Side-chain preferences of an antibody Fv against a cupin domain

A proline on one strand of the target, a cupin type-2 domain-containing protein from Diphyllobothriidae, lies where both chains of the starting antibody Fv converge. All structures and binding effects described here are estimates from structure prediction, not measurements.

Target sequence: MWYVCANHKLFQLKCVLKTCPEVFNDEEARAAHSLSQHGIDIQEDVLARIPSLFQGYSCIPYTFNPGMVFGEHSHNVDKKDVVVSGELEFTMYGETVVLKDGDTLVVPKGVRHAAKVVGSRPVEFFDATKN

Starting design: VH: QVQLQQSGTELMRPGASVKISCKAFGYIEPGDEINWMKQRPGQGLDWIGYIDLYSGEITNNRKFKGKATLTVDRSSSTAYMELSSLTSEDSAVYYCARSPPGGNGFDYWGQGTLVTVSA VL: DIVLTQSPTYLAVSLGQRATISCRASESLRRKVGSALHWYQQKPGQPPKLLIYRASWLKSGIPARFSGSGSRTDFTLTINPVETDDVATYYCQQSMKTPWTFGSGTKLEIK

Co-folded model of the target and the binder:
């Protein structure tokens, strides 16, 4: 398998403190709770931890609108992608899958692939390039 | 890499129209947008609108509705902006800049085109 | 329209010291993957040059003495240490909602 389907908790997000039982329907509500109740700014904490998720990679955020199509191409570097929000249809090795919140994939150097934003939401993801 | 080359300085009379070009060199993909900005002397930047180089789809700032018309010639990878019914308020430097899809700002800019409108 | 308020309008800093430029948005610029806020440098007679995108990502080829921080509505561009090449006007720009808008600019000078 050239991708990992994460069990992203589609129902609710948990509070950043392990001892707090609160759950939330979206990241903004979770961030507001964390700041107001616990004094923790999770937006900055997440941003500070992004480089550590892809050690040895340069990690870049992207937001792509619904209907955006990326025709078949390849890169001269290894890449990892993490879909944070939205649905990304991805085709590689003759297979097509839809990647969703929390799903990851690895694209080896030189391998041809294509992608398409499906559904009605933008795809927000991190693209990591190995250097 | 991408390079944007704009047409030269324009000296214009009130009431005339002018068409500014922005030719893209290098790798251009579907979803790349050419944005246009206005900058009057000593002032900041106003976004006029963008046009998708491939599809020709346009988004305009309503502030420039009726003033600026954006077009594209895909065969030459050239975007155009036409300014109509010129007044002294249109005297400015106009920039084109590329925005690739993904929301990460304007990564390549043209050199700017000075338009001067005087009686 | 989203208004970006920059401060200060003029900033004089000694060589080798830290310069801090602020940009405040009238609405949240937060996205799931960073903030839709970008920083540009413009020298006289030149087009703007992208320095920082998504609030804190350094554009390739820009010196590491430039950095950005902030979230939601309050953003900061930091230049440390300041060098003579940094004399310019700095703009923030949002890509959260059309029309795209810029801050009014901060002119950096050397004391």
């Amino acid at each position: 398998m050239w991708y990992v389907c994460a069990n992203h908790k589609l129902f609710q997000l948990k509070c950043v403190l392990k001892t707090c039982p609160e759950v939330f329907n979206d990241e903004e509500a979770r961030a507001a709770h964390s700041l107001s109740q616990h004094g923790i700014d999770i937006q900055e904490d997440v941003l500070a931890r992004i480089p550590s998720l892809f050690q040895g990679y340069s990690c870049i955020p992207y937001t792509f609108n619904p209907g955006m199509v990326f025709g078949e191409h390849s890169h001269n570097v290894d890449k990892k992608d993490v879909v944070v929000s939205g649905e990304l249809e991805f085709t590689m090795y003759g297979e097509t899958v839809v990647l969703k919140d929390g799903d990851t994939l690895v694209v080896p150097k030189g391998v041809r692939h294509a992608a398409k934003v499906v559904g009605s939401r933008p795809v927000e993801f991190f693209d990591a390039t190995k250097n | 890499q991408v390079q944007l080359q704009q047409s030269g300085t324009e000296l214009m009379r009130p009431g005339a129209s002018v068409k500014i070009s922005c030719k893209a060199f290098g790798y251009i993909e579907p979803g790349d947008e050419i944005n246009w900005m206005k900058q009057r002397p000593g002032q900041g930047l106003d976004w006029i609108g963008y046009i998708d180089l491939y599809s020709g789809e346009i988004t305009n700032n309503r502030k420039f509705k009726g003033k600026a018309t954006l077009t594209v010639d895909r065969s030459s990878s050239t975007a155009y902006m036409e300014l109509s019914s010129l007044t002294s308020e249109d005297s400015a430097v106009y920039y084109c800049a590329r925005s690739p899809p993904g929301g990460n700002g304007f990564d390549y800019w043209g050199q700017g085109t000075l338009v001067t409108v005087s009686a | 329209d989203i208004v970006l308020t920059q401060s200060p309008t003029y900033l004089a800093v000694s060589l080798g010291q830290r310069a801090t430029i602020s940009c405040r948005a009238s609405e949240s610029l937060r996205r799931k993957v960073g903030s839709a806020l970008h920083w540009y440098q413009q020298k006289p007679g030149q087009p703007p040059k992208l320095l920082i995108y998504r609030a804190s990502w350094l554009k390739s080829g820009i010196p590491a003495r430039f950095s950005g921080s902030g979230s939601r509505t309050d953003f900061t561009l930091t230049i440390n240490p300041v060098e003579t090449d940094d004399v310019a006007t700095y703009y923030c720009q949002q890509s959260m909602k059309t029309p795209w808008t810029f801050g009014s600019g901060t002119k950096l000078e050397i004391k």

Binder residues are marked HC (heavy chain) or LC (light chain), and unmarked residues belong to the target. Numbering is sequential along each chain.

The proline, Pro61, accepts a backbone hydrogen bond from HC Asn104 and touches LC Val33, LC Arg54 and LC Trp57. Nearby, HC Gly102 pairs its backbone with that of Thr63, while LC Lys32 rests against Ser85 and Glu124. Each variant is built on, and compared with, the best design so far, called the working design.

(1) The first variant tries HC G31Y, LC A36F and LC W57Y, and predicted binding rises. In CDR-H1, where glycine only grazed Met68, HC Tyr31 lies against Met68 and Phe70 and hydrogen-bonds to the Val69 backbone. LC Phe36 adds contact with Thr63. LC Tyr57 keeps Pro61 but gives up tryptophan's contact with Phe126 and its bond to the Cys59 backbone. The new aromatic packing, perhaps helped by a new salt bridge from LC Arg31 to Glu124, plausibly outweighs these losses. All three changes carry forward.

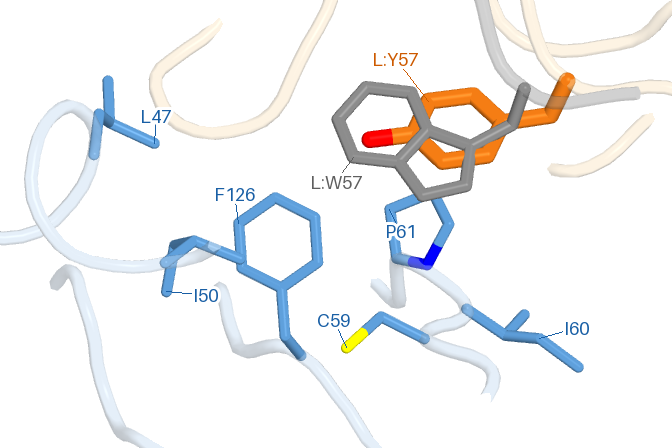
LC W57Y near Cys59, Pro61 and Phe126, with the old side chain gray, the new one orange and target residues blue. Throughout, dashed lines are the polar contacts of just the one model drawn; a bond that most other predictions lack is treated as absent in the text.

(2) With HC N104Y and LC V33Y, modelled binding weakens sharply, and no reliable complex emerges. HC Asn104 bonded to Pro61, while LC Val33 nestled among Pro61, Val84, Glu124 and Phe126. Tyrosine may be too bulky for either place.

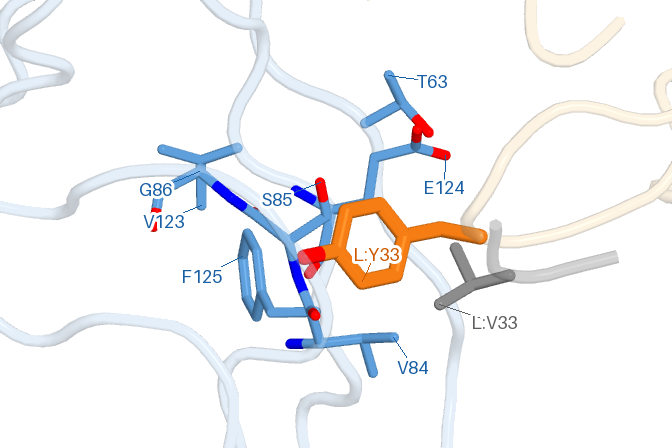
LC V33Y, laid onto the earlier pose, near Val84, Glu124 and Phe125.

(3) Once HC E33A, HC F106M and LC R31G are made, the computed interaction is strengthened. Neither HC position touches the target consistently, before or after, and LC Gly31 forfeits the salt bridge to Glu124. The contacts do not explain the gain, though that bridge appears dispensable. This becomes the working design.

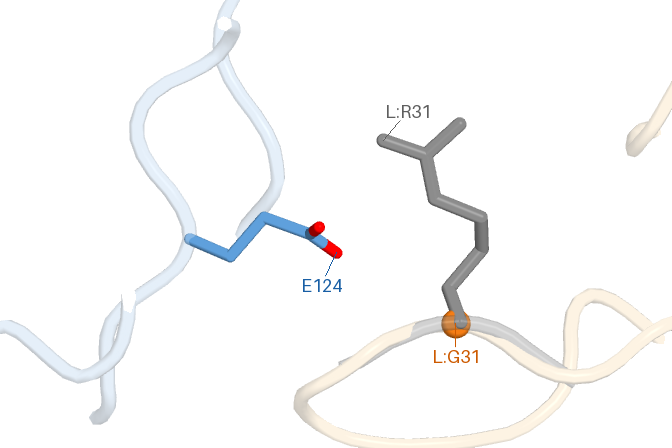
LC R31G beside Glu124, with the old binder laid onto the new pose.

(4) The binder is changed by HC Y31L and HC G102M, and a severe predicted impairment follows, leaving the pose uncertain. Leucine cannot supply tyrosine's hydroxyl for bonding to Val69, and methionine may crowd the backbone pairing between CDR-H3 and Thr63.

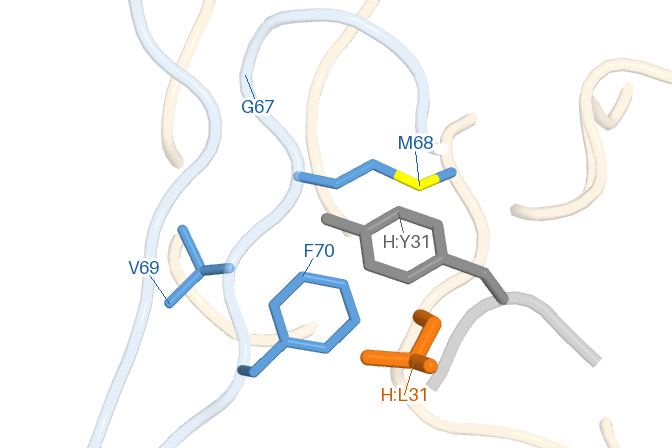
HC Y31L near Met68, Val69 and Phe70.

(5) Next come LC G34P, LC Y53S and LC S56Q, and expected affinity worsens. LC Pro34 gains contact with Pro61 and Phe126, but LC Ser53 loses the framework tyrosine's hold on Ile60, and LC position 56 stays out of steady contact. The pose shifts, and LC Lys32 loses Ser85 and its backbone bond to Glu124. The added packing seemingly cannot repay these losses.

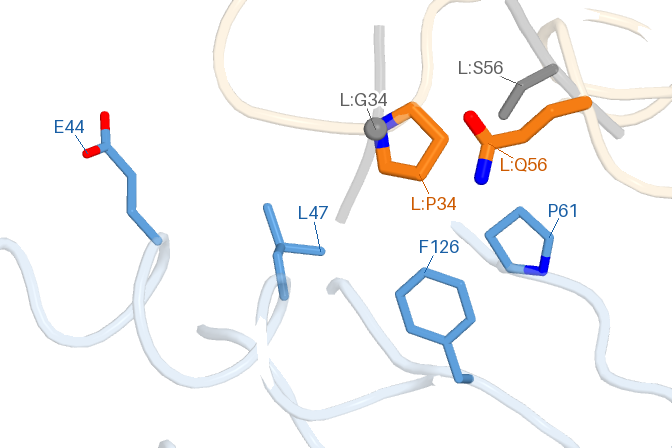
LC G34P and LC S56Q, with Glu44, Leu47, Pro61 and Phe126.

(6) Relative to the working design, HC N104G, LC K32S and LC V33I weaken the predicted association. Glycine drops the bond to Pro61. LC Ser32 bonds to Glu124 but trades Ser85 for Leu47, and LC Ile33 merely brushes Glu124, leaving valine's hydrophobic cluster. The shifted pose forms salt bridges with Lys116 and Asp41, apparently poor compensation.

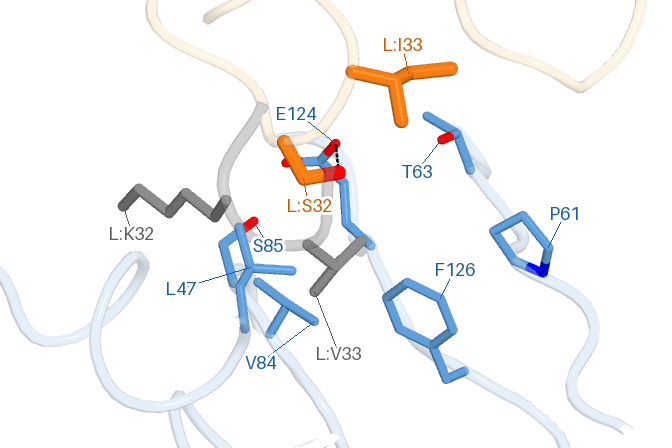
LC K32S and LC V33I, with Leu47, Val84, Ser85 and Glu124.

(7) This variant tries HC G102Y, LC R30Y and LC Y57M, and binding drops steeply in the model, which cannot place the antibody with confidence. The changes remove LC Arg30's charge pairing with helical Glu44, take away a ring resting on Pro61, and add bulk beside Thr63. Any of these could be responsible.

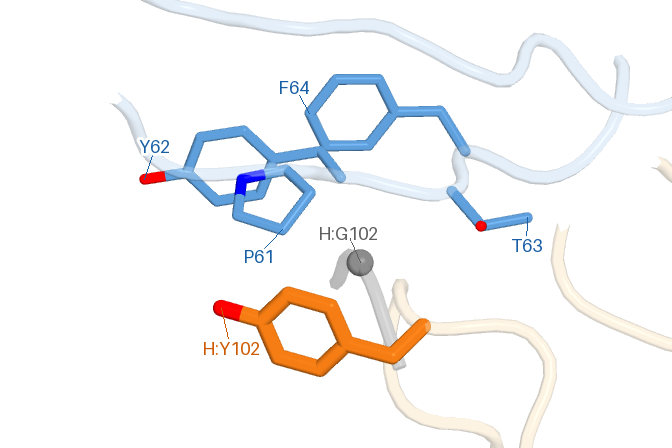
HC G102Y beside the strand from Pro61 to Phe64.

(8) With HC Y31M, HC P101A and LC R30K, predicted binding weakens. HC Met31 retains Met68 but loses Phe70 and the Val69 bond, whereas HC Ala101 still meets Phe64 and Met68, as proline did. LC Lys30 does not sustain the Glu44 salt bridge, suggesting that arginine's reach and geometry matter as well as its charge.

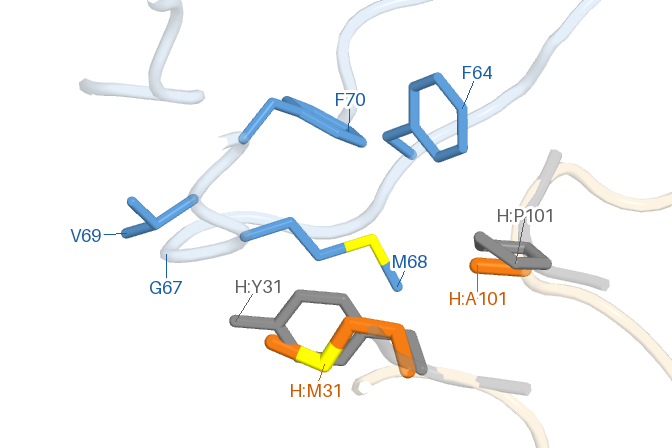
HC P101A and HC Y31M, with Phe64, Met68, Val69 and Phe70.

(9) Once HC G102I and LC Y53V are made, the modelled interaction is undermined. LC Val53 still touches Ile60, but HC Ile102 replaces the backbone bond to Thr63 with side-chain packing. The binder shifts, loosening LC Lys32 from Ser85 and Glu124. A side chain at HC position 102 may hold the two backbones apart.

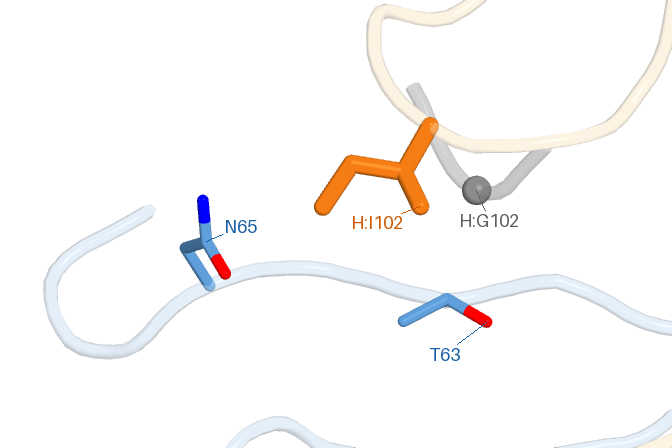
HC G102I near Thr63 and Asn65, with the old binder laid onto the new pose.

(10) The binder receives HC P30R, HC G102S and LC R54L, and the prediction is a large impairment, with no dependable pose. HC Pro30 only skimmed Phe70, but the other two residues both hydrogen-bonded to Thr63. Leucine cannot replace arginine's bond, and even serine may disturb a backbone arrangement suited to glycine.

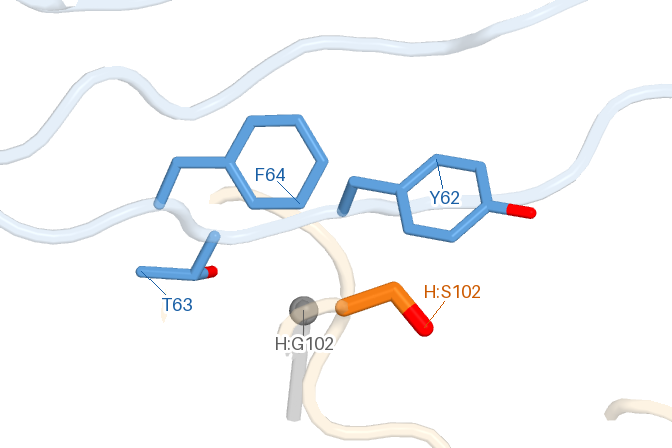
HC G102S, laid onto the earlier pose, beside Tyr62, Thr63 and Phe64.

(11) For HC P30Y, LC G31L and LC S56Y, computed affinity is much worse, and the placement becomes uncertain. The original residues made at most glancing contact, HC Pro30 with Phe70 and LC Gly31 with Glu124. Lost contacts therefore explain little, and crowding or altered loop shape is only a possibility.

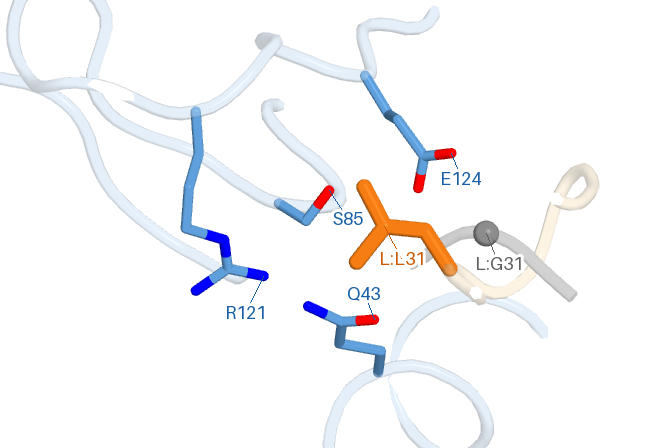
LC G31L with Gln43, Ser85, Arg121 and Glu124.

(12) Compared with the working design, HC G102Q, LC R30V and LC V33M greatly weaken the predicted association, yielding no credible complex. Glutamine may obstruct the Thr63 pairing, valine cannot form a salt bridge with Glu44, and methionine may overfill the space beside Val84 and Phe126. Their separate effects are unresolved.

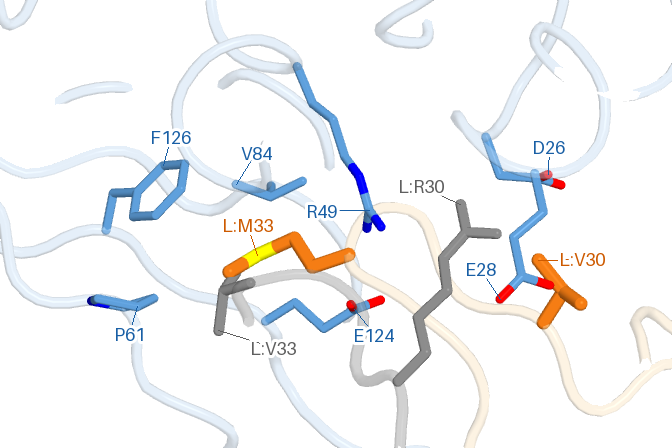
LC V33M and LC R30V, with target residues including Pro61, Val84 and Phe126.

(13) This variant tries HC P101A and LC Y57K, and modelled binding drops heavily. HC Ala101 keeps Phe64 but loses Met68, and LC Lys57 leaves Pro61. The pose shifts, breaking the bonds from HC Tyr31 to Val69 and HC Asn104 to Pro61. Since the same alanine kept both its contacts in variant 8, suspicion falls on exchanging a flat ring for a flexible, charged chain, although that change is not isolated.

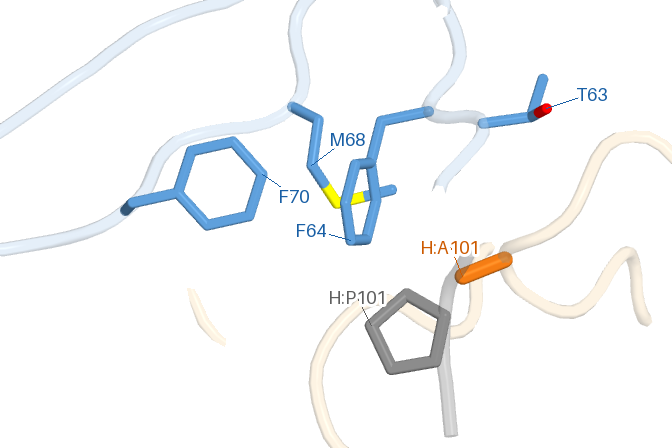
HC P101A with Thr63, Phe64, Met68 and Phe70.

(14) With HC Y54R and LC Y53F, predicted binding improves. HC position 54, in CDR-H2, makes no steady contact as either residue. LC Phe53 lies against Ile60 as tyrosine did, so this hydrophobic contact seems not to need the hydroxyl. HC Pro101 also gains Phe70, though the contacts do not show which change helps. Both enter the working design.

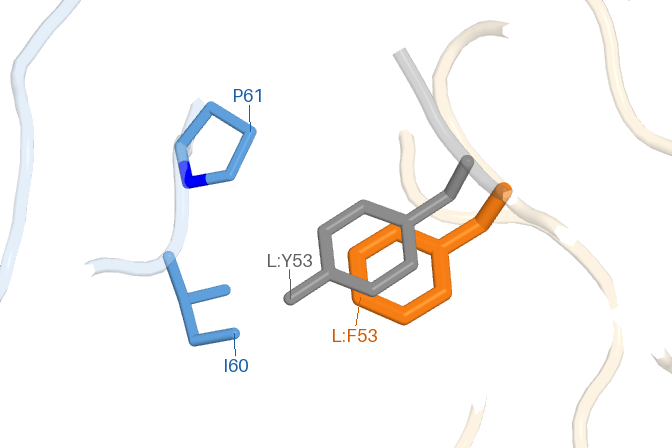
LC Y53F beside Ile60 and Pro61.

(15) Once HC Y31S, LC K32S and LC F36W are made, the expected interaction is badly undermined. HC Ser31 keeps only Met68, and HC Pro101 also loses Phe70. LC Ser32 bonds to Glu124 but lacks lysine's contacts with Gln43 and Ser85, while LC Trp36 meets Thr63 as phenylalanine did. Shortening two well-connected side chains is the likeliest cause.

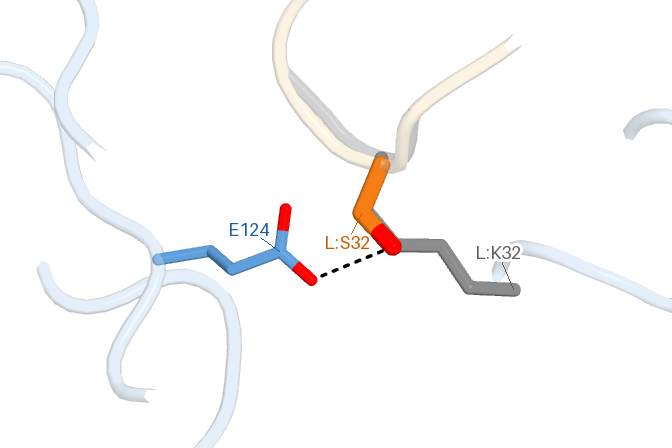
LC K32S beside Glu124, with the old binder laid onto the new pose.

The best design overall is variant 14, which combines its own changes with those of variants 1 and 3. It has a confidently modelled interface and is predicted to bind far better than the starting design.

Final design: VH: QVQLQQSGTELMRPGASVKISCKAFGYIEPYDAINWMKQRPGQGLDWIGYIDLRSGEITNNRKFKGKATLTVDRSSSTAYMELSSLTSEDSAVYYCARSPPGGNGMDYWGQGTLVTVSA VL: DIVLTQSPTYLAVSLGQRATISCRASESLRGKVGSFLHWYQQKPGQPPKLLIFRASYLKSGIPARFSGSGSRTDFTLTINPVETDDVATYYCQQSMKTPWTFGSGTKLEIK

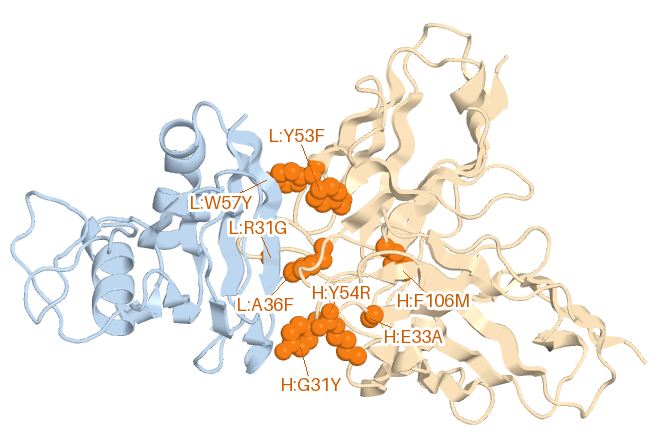
The final complex, with the target pale blue, the binder pale orange and side chains that differ from the start as orange spheres.

Because every variant combines changes, preferences at single positions remain inferences. Along the central strand, the predictions favor glycine at HC 102 for backbone pairing with Thr63, asparagine at HC 104 for bonding to Pro61, and arginine at LC 54 to engage both. They favor rings around it: LC Phe53 on Ile60, LC Tyr57 on Pro61 and LC Phe36 on Thr63. The hydrophobic patch of Phe64, Met68 and Phe70 suits HC Pro101 together with HC Tyr31, which also bonds to Val69. On the other flank, compact LC Val33 fits against Val84, Phe125 and Phe126, long LC Lys32 spans Gln43, Ser85 and Glu124, and LC Arg30 pairs with Glu44.

The predictions disfavor adding a side chain at HC 102, enlarging LC Val33, shortening LC Lys32, and replacing HC Tyr31 or LC Tyr57 with non-aromatic residues. Every variant that shifts the pose fares worse despite its new contacts, so the modelled preference is for additions that leave the existing backbone hydrogen bonds to Pro61, Thr63, Val69 and Glu124 in place.